Editing a minibinder against a Bacteroidales alpha/beta hydrolase

The target is an alpha/beta hydrolase from Bacteroidales, or possibly one domain of it: MVEEESNRGDEIMTLMKSKHILSFLLLAFTSLAHAQMDEKFYFPDKQWIPVADTIDTEDLFLTVDDDTIHALIVKPKQTPKASILFFHGNGDNVSKWLGHFRKLIDNGYQVCLFDYRGYGKSTGTPTHLNIASDAQLLFDTLLKRDDFKNTPFIIYGASIGTQAAVHTARNNNDKIMALVVDGMMASFTDVALVTSPKEYHEQIKSSLFSPYSAQEDVPYIRKIKVLFIHSPEDFMPIAQSKEVYETVACEKRFWEYTGEHVMAPLLYPDTLLKYMDELIIIK

The starting binder has 64 residues: MSDEELIKIFKEIAKILKEAKNSPDFSEEEREDFKKIKGGIQFIVQDRSSEGFEEVKKALKELN

The predicted pose of the binder on its target:
Amino acid sequence: MVEEESNRGDEIMTLMKSKHILSFLLLAFTSLAHAQMDEKFYFPDKQWIPVADTIDTEDLFLTVDDDTIHALIVKPKQTPKASILFFHGNGDNVSKWLGHFRKLIDNGYQVCLFDYRGYGKSTGTPTHLNIASDAQLLFDTLLKRDDFKNTPFIIYGASIGTQAAVHTARNNNDKIMALVVDGMMASFTDVALVTSPKEYHEQIKSSLFSPYSAQEDVPYIRKIKVLFIHSPEDFMPIAQSKEVYETVACEKRFWEYTGEHVMAPLLYPDTLLKYMDELIIIK
Amino acid sequence: MSDEELIKIFKEIAKILKEAKNSPDFSEEEREDFKKIKGGIQFIVQDRSSEGFEEVKKALKELN
């Protein structure tokens, strides 16, 4: 009786402290609500995990102004049946994202993963604009290579990487076979809205720099196949992905899976392979 | 801030959000703000794969 009442008093004091801390954290997270600076969307990770010697890779370095962009080309043992340019999420780097593609690489997919500025072995600071321009330069470079130009070409974006991936696909949809997006947000603005208190929403809508977005770009993609991948368990609301999906004007598929954000390749590798193989069938 | 410091802070926030989840001391408006705090942490960590960040993601998932 006395111990229970004393513990109850301590729990109430803990809750009072927690409410204070939560109010402070709400104020701290308002900096995301003022995301007028691109850097608040990206979390560069320079920690490189050595790639296993059993994986056939090529490092590609592109010089852009004073910066270097690193791409890792991962080659299948088979003659490549398709090529992928991959746009990773806002965390980790190429060396950590590589594992998402193991099933595809083992089944004849050649994958080029590249690091945004400041990630992995790439230098500089990421911005919405330099990610898109670096991606276009890399895409053009890959298409000049004999080992890429004669394969079906797929653009594949995960998480925040879907924005630049869709933008690149829009600008090059006459040169690619397919677009794949996993865990897509509708725009940079829309992700800021789902992560910010309601009192900041009008400022976000009026002020956030969003020089391109999946929702604006997708309707202009017309000559390719499009695969949307999303889990209803994703913190990125599946409704955003479904709304953009409805605006696709070409052949499309929506794959709804159960699991965490952008984990479909690791949770359902056989299903991923099946859907990727369907994207490259010429009819 | 180092990743180790960030992980420690986010684990503590997840613990606080768990304690607040069922507390009668918070209004529905305050609970909606707590969902935004959770979403903000998820945005920072969800694409990160280290053991510490995986522990944060697990703690946040338990809030659902």

The binder's first helix and the early part of its second lie against a largely hydrophobic target helix carrying I21, L22, L25 and F29. The second helix then passes target residues 193 to 197 and reaches a pocket lined by the target's F41, F43, I160, V191 and F235. The following binder loop meets a polar patch around target N90, D92, S159 and H261.

All structures and outcomes here are computed predictions, untested by experiment. Each round edits the parent, meaning the best design so far.

Round 1. If I41L/F43G is tested, it should come out far behind the parent. The variant cannot be placed reliably on the target. In the parent, binder I41 rests on target F29, while binder F43 fills the hydrophobic pocket. Glycine removes that ring and favors a helix poorly, making it the likelier culprit, though the two edits are not separated here.

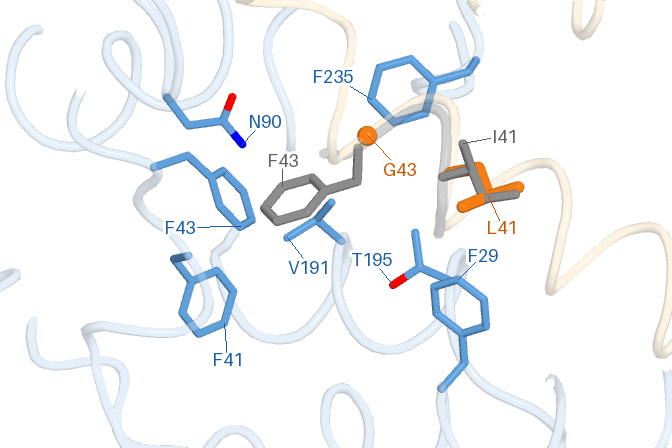
I41L/F43G laid onto the parent's pose near target F29, F41, F43 and F235, with old side chains gray, new ones orange and target residues blue. The close-ups each come from a single predicted structure, whose polar contacts are dashed; the description keeps to bonds found in a majority of the models.

Round 2. The edit is Q42N, and the resulting design is predicted to bind about as tightly as the parent. Both amides lean on target F235 from the second helix, so this contact seems to tolerate the loss of a methylene. The parent keeps Q42.

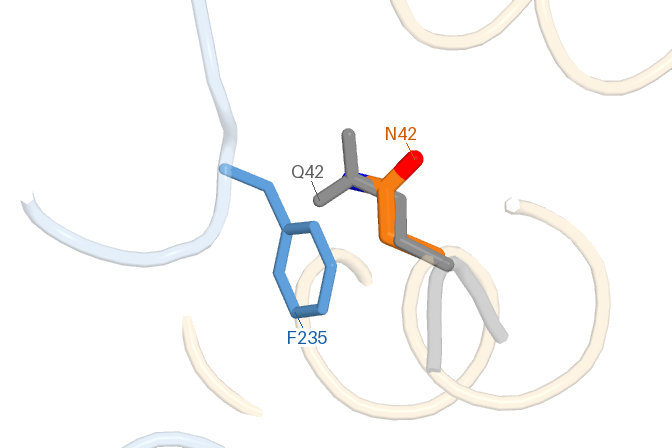
Q42N beside target F235.

Round 3. Of the parent and the E30D/I44L variant, the better predicted binder is the parent, by a wide margin. Both positions are in the second helix, where E30 only grazes target K19 and I44 sits against target F43. The variant has no dependable pose, and this pair alone cannot tell us which edit does the damage.

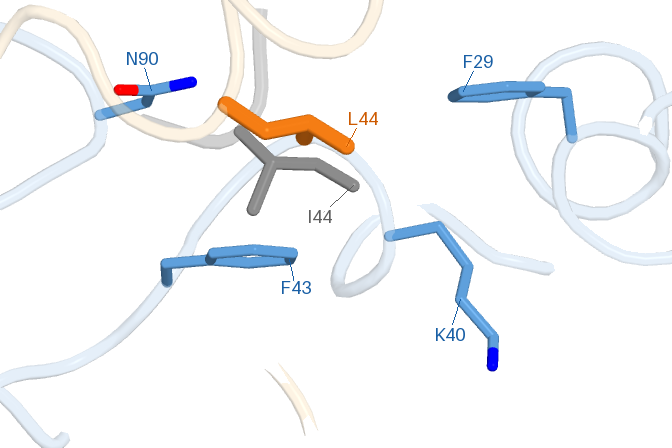
The I44L edit of the pair, with target F29, K40, F43 and N90.

Round 4. Under I44L alone, the predicted affinity moves sharply downward. Again no convincing complex emerges, so this edit is enough to account for the previous result. Leucine is as large and as greasy as isoleucine but branches one carbon farther out, which suggests that the fit beside target F43 depends on shape. Binder I44 stays.

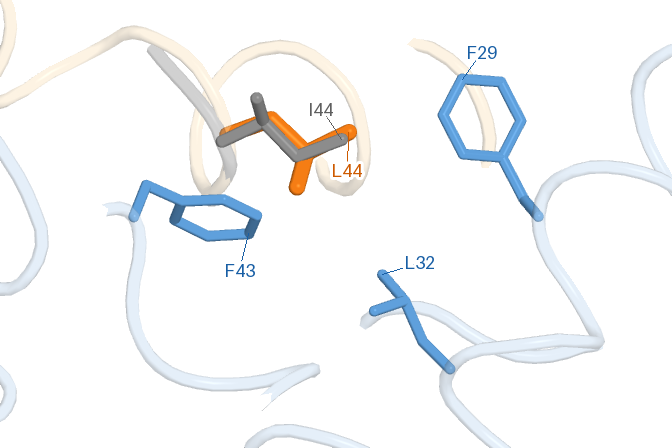
I44L with target F29, L32 and F43.

Round 5. If K36R is tested, it should come out far ahead of the parent. The lysine, in the second helix, hydrogen bonds to the backbone of target L193 and lies along T195, S196 and P197. Arginine gives up target L193 and T195, keeps S196 and P197, and adds V194 and H201. Its longer reach and flat guanidinium probably cover this surface better. Elsewhere, binder I16 gains target F24 and L25, and binder F26 gains target I21, while binder I37 leaves target L26. K36R is carried forward.

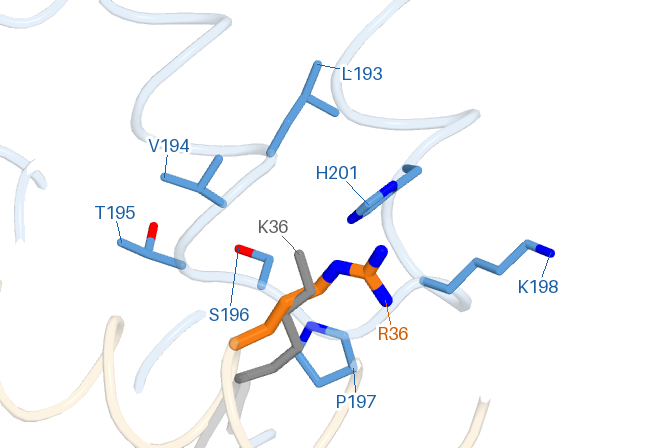
K36R along target residues L193 to K198 and H201.

Round 6. With E29Q under evaluation, the result is a much looser predicted binder than the parent. Binder E29, early in the second helix, forms a salt bridge with target K198. Glutamine keeps the shape but drops the charge, and the variant finds no trustworthy pose. Losing that attraction is a plausible cause, and E29 is retained.

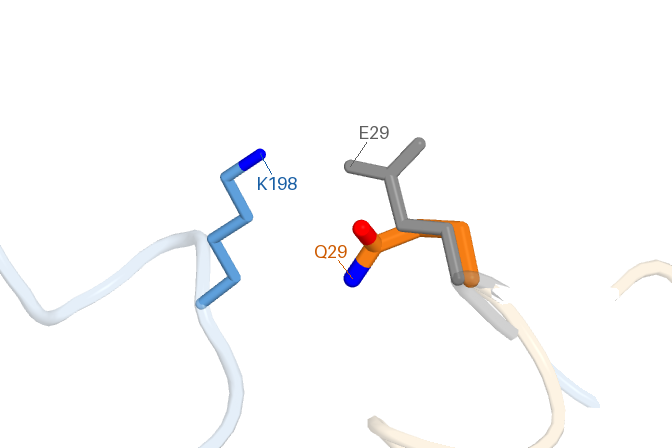
E29Q laid onto the parent's pose beside target K198.

Round 7. Between the parent and the Q42Y variant, the parent is expected to bind far better. Glutamine rests on target F235, whereas tyrosine meets target Y200 and the binder shifts. Binder I37 regains target L26, but binder I16 and F34 lose target F24 and L25, respectively. Since the smaller asparagine is tolerated, the ring may be too bulky for the original seating. The edit is dropped.

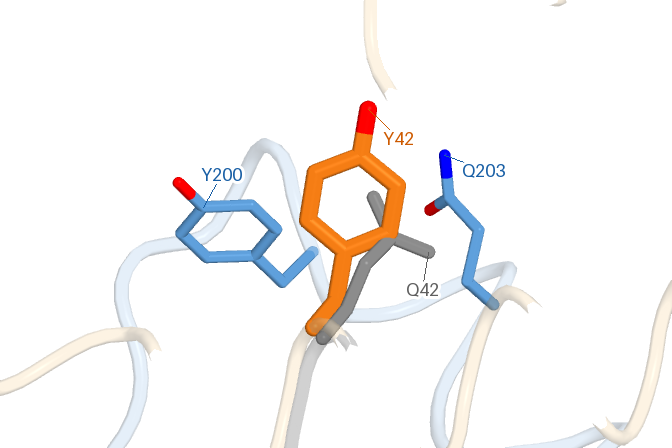
Q42Y near target Y200 and Q203, with the parent laid onto the variant's pose.

Round 8. Under I9F/G39R, the modelled affinity moves upward. In the first helix, I9 has no persistent target contact, and phenylalanine just brushes target F24. In the second, G39 scarcely reaches target T195 and F235, whereas arginine lies against target V194, T195, F235 and P237 and hydrogen bonds to the backbones of V194 and F235. Binder E30 and D47 lose touch with target L22 and G89, respectively. A guanidinium suits exposed carbonyls, but neither edit is tried alone, so the gain belongs to the pair. Both enter the parent.

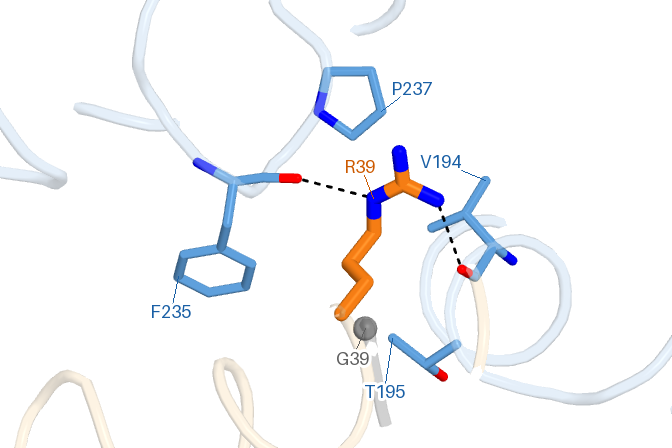
The G39R edit of the pair, with target V194, T195, F235 and P237.

Round 9. If R36M is tested, it should fall behind the parent. Methionine still covers target V194, S196 and P197 but misses H201, while binder D47 recovers target G89. The original lysine also misses that histidine, so reaching it may be part of arginine's advantage over both. R36 stays.

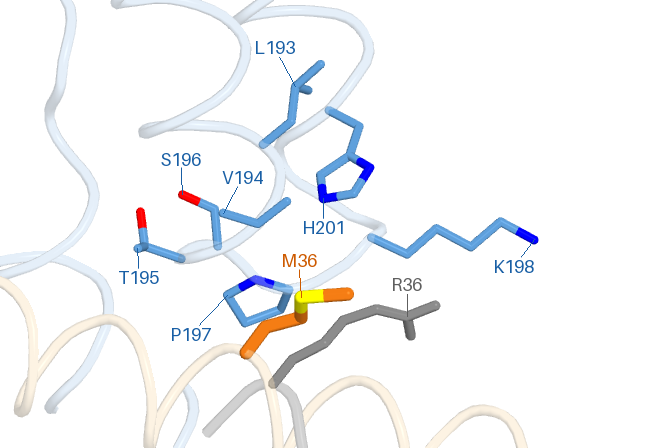
R36M with target V194, S196, P197, H201 and their neighbors.

Round 10. The edit is F10L, and the resulting design is predicted to bind more tightly than the parent. The phenylalanine, in the first helix, makes no lasting contact with the target, while leucine settles against target L32. Binder E12 also picks up target F24, and binder R36 picks up target T195. The smaller side chain may let the helices nest more closely. This variant becomes the parent.

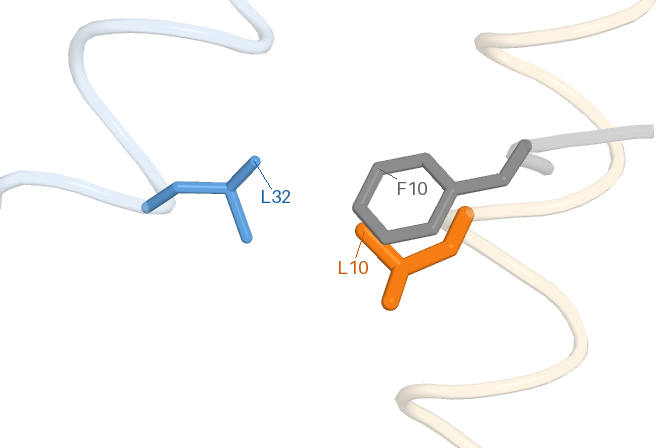
F10L beside target L32.

Round 11. Of the parent and the R48K variant, the better computed binder is the parent. Either side chain at this loop position lies on target F43, but with lysine the neighboring binder D47 loses its hydrogen bond to target H261. Charge is conserved, so arginine may be helping through its shape to position the loop. R48 is kept.

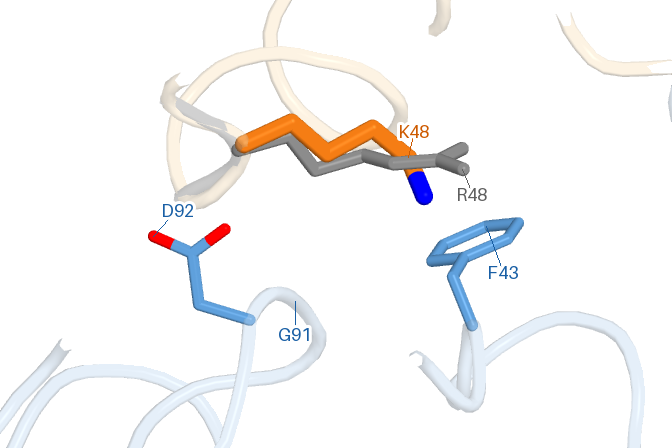
R48K with target F43, G91 and D92.

Round 12. Under D47N, the predicted affinity hardly moves. The loop aspartate touches target G89 and W97 and hydrogen bonds to target S159, H261 and the N90 backbone. Asparagine loses target G89 and H261, still engages N90, S159 and W97, and adds a main-chain hydrogen bond with target D92. The new arrangement apparently compensates, so the bond to H261 is not indispensable. The parent retains D47.

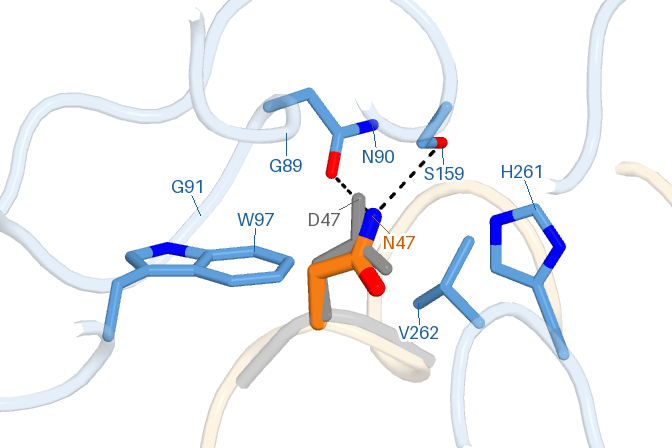
D47N among target G89, N90, W97, S159 and H261.

Round 13. If F26W is tested, it should finish far behind the parent. From the loop between the first two helices, F26 rests on target S18 and I21, whereas tryptophan only skims target M16. The first helix also loses contacts, with binder F9 leaving target S31 and L32 and binder E12 leaving target F24. The larger indole probably cannot occupy the same spot and disturbs the helix pairing. F26 stays.

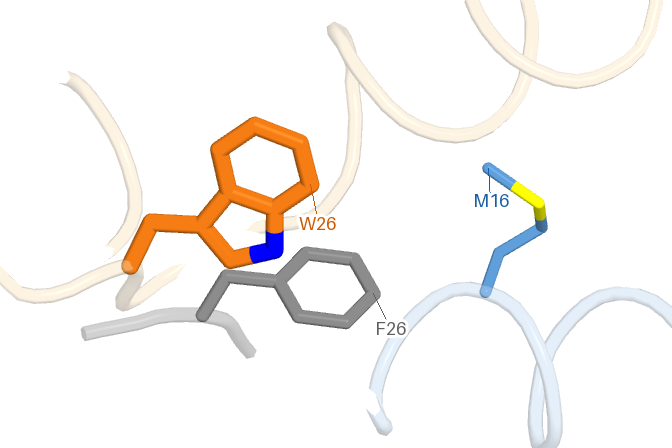
F26W near target M16, with the parent laid onto the variant's pose.

Round 14. Next is F43T, which gives a much looser predicted binder than the parent. Threonine preserves the backbone hydrogen bond to target N90 and touches target F235 and M236, but lets go of the target's F41, F43, I160 and V191. Binder D47 also trades its bonds to target S159 and H261 for a main-chain bond to D92. An underfilled pocket would explain this result and agree with the glycine variant in round 1. The phenylalanine is kept.

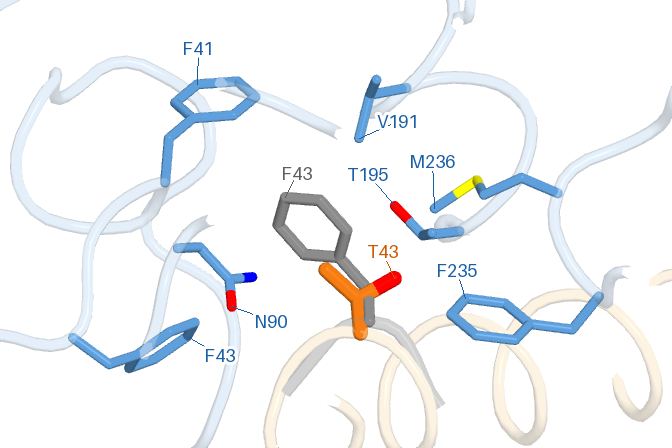
F43T with target F41, F43, N90, V191, F235 and M236.

Round 15. Of the parent and the F9Y variant, neither is predicted to be the better binder. In the current parent, F9 lies against target A28, S31 and L32. Tyrosine keeps the packing on A28 and L32 and hydrogen bonds to S31. That bond may only repay the cost of taking the hydroxyl out of water. The parent is unchanged.

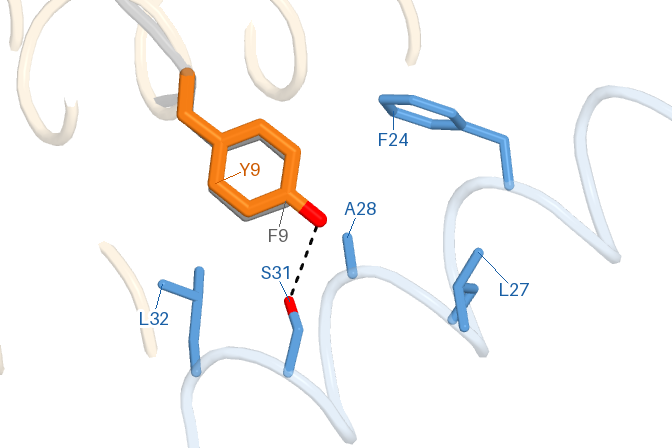
F9Y with target F24, L27, A28, S31 and L32.

Round 16. Under S49A, the expected affinity moves downward. This loop serine hydrogen bonds to target D92 through both backbone and side chain, and alanine keeps only the backbone bond. Binder D47 also loses its bond to target H261, though binder D25 gains a contact with target S18. The hydroxyl likely helps hold the loop on the polar patch, and S49 stays.

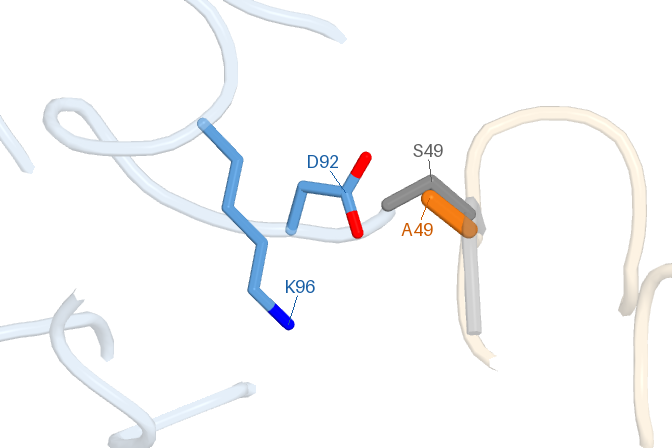
S49A beside target D92 and K96.

Round 17. If E29W/S49W is tested, it should come out far behind the parent. Binder E29 now only grazes target K198, while binder S49 still bonds to target D92. The tryptophans remove a charge and a hydroxyl and add bulk at two polar spots. With no reliable pose to inspect, the loss cannot be assigned to either, and neither is kept.

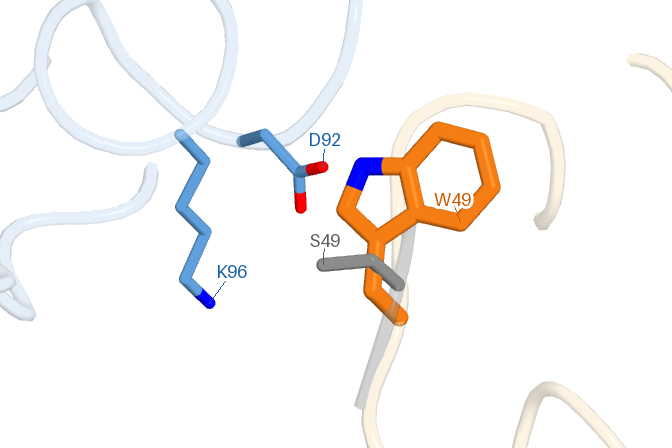
The S49W edit of the pair, laid onto the parent's pose near target D92 and K96.

The best design overall is the parent from round 10, which carries I9F/F10L/K36R/G39R and is predicted to bind far better than the start: MSDEELIKFLKEIAKILKEAKNSPDFSEEEREDFKRIKRGIQFIVQDRSSEGFEEVKKALKELN

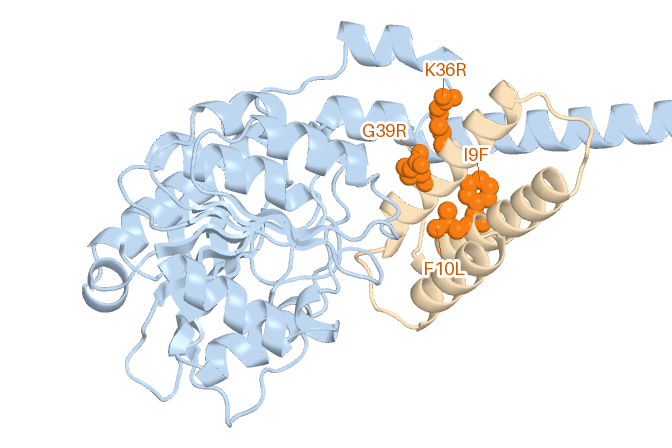
The final complex, with the target pale blue, the binder pale orange and the side chains that differ from the start as orange spheres.

The predictions favor a binder that fills the hydrophobic pocket with phenylalanine at position 43, supported by isoleucine at 44. A small residue at 43 is very costly, as is even leucine at 44. Binder position 42 accepts either amide against target F235, but not tyrosine. Along the target stretch from V194 to H201, arginine at binder position 36 is preferred to lysine or methionine, and glutamate at 29 to glutamine. Arginine at binder position 39 bonds to the target backbone, although its benefit is seen only together with I9F.

Against the target's hydrophobic helix, the predictions favor side chains of matched size: phenylalanine or tyrosine at binder position 9, leucine over phenylalanine at 10, and phenylalanine over tryptophan at 26. Binder I13, I16, L17, F34 and I37 complete that face but are never varied. At the polar patch, the preferred binder loop has aspartate or asparagine at 47, arginine over lysine at 48, and serine at 49, whose hydroxyl is best left in place for target D92.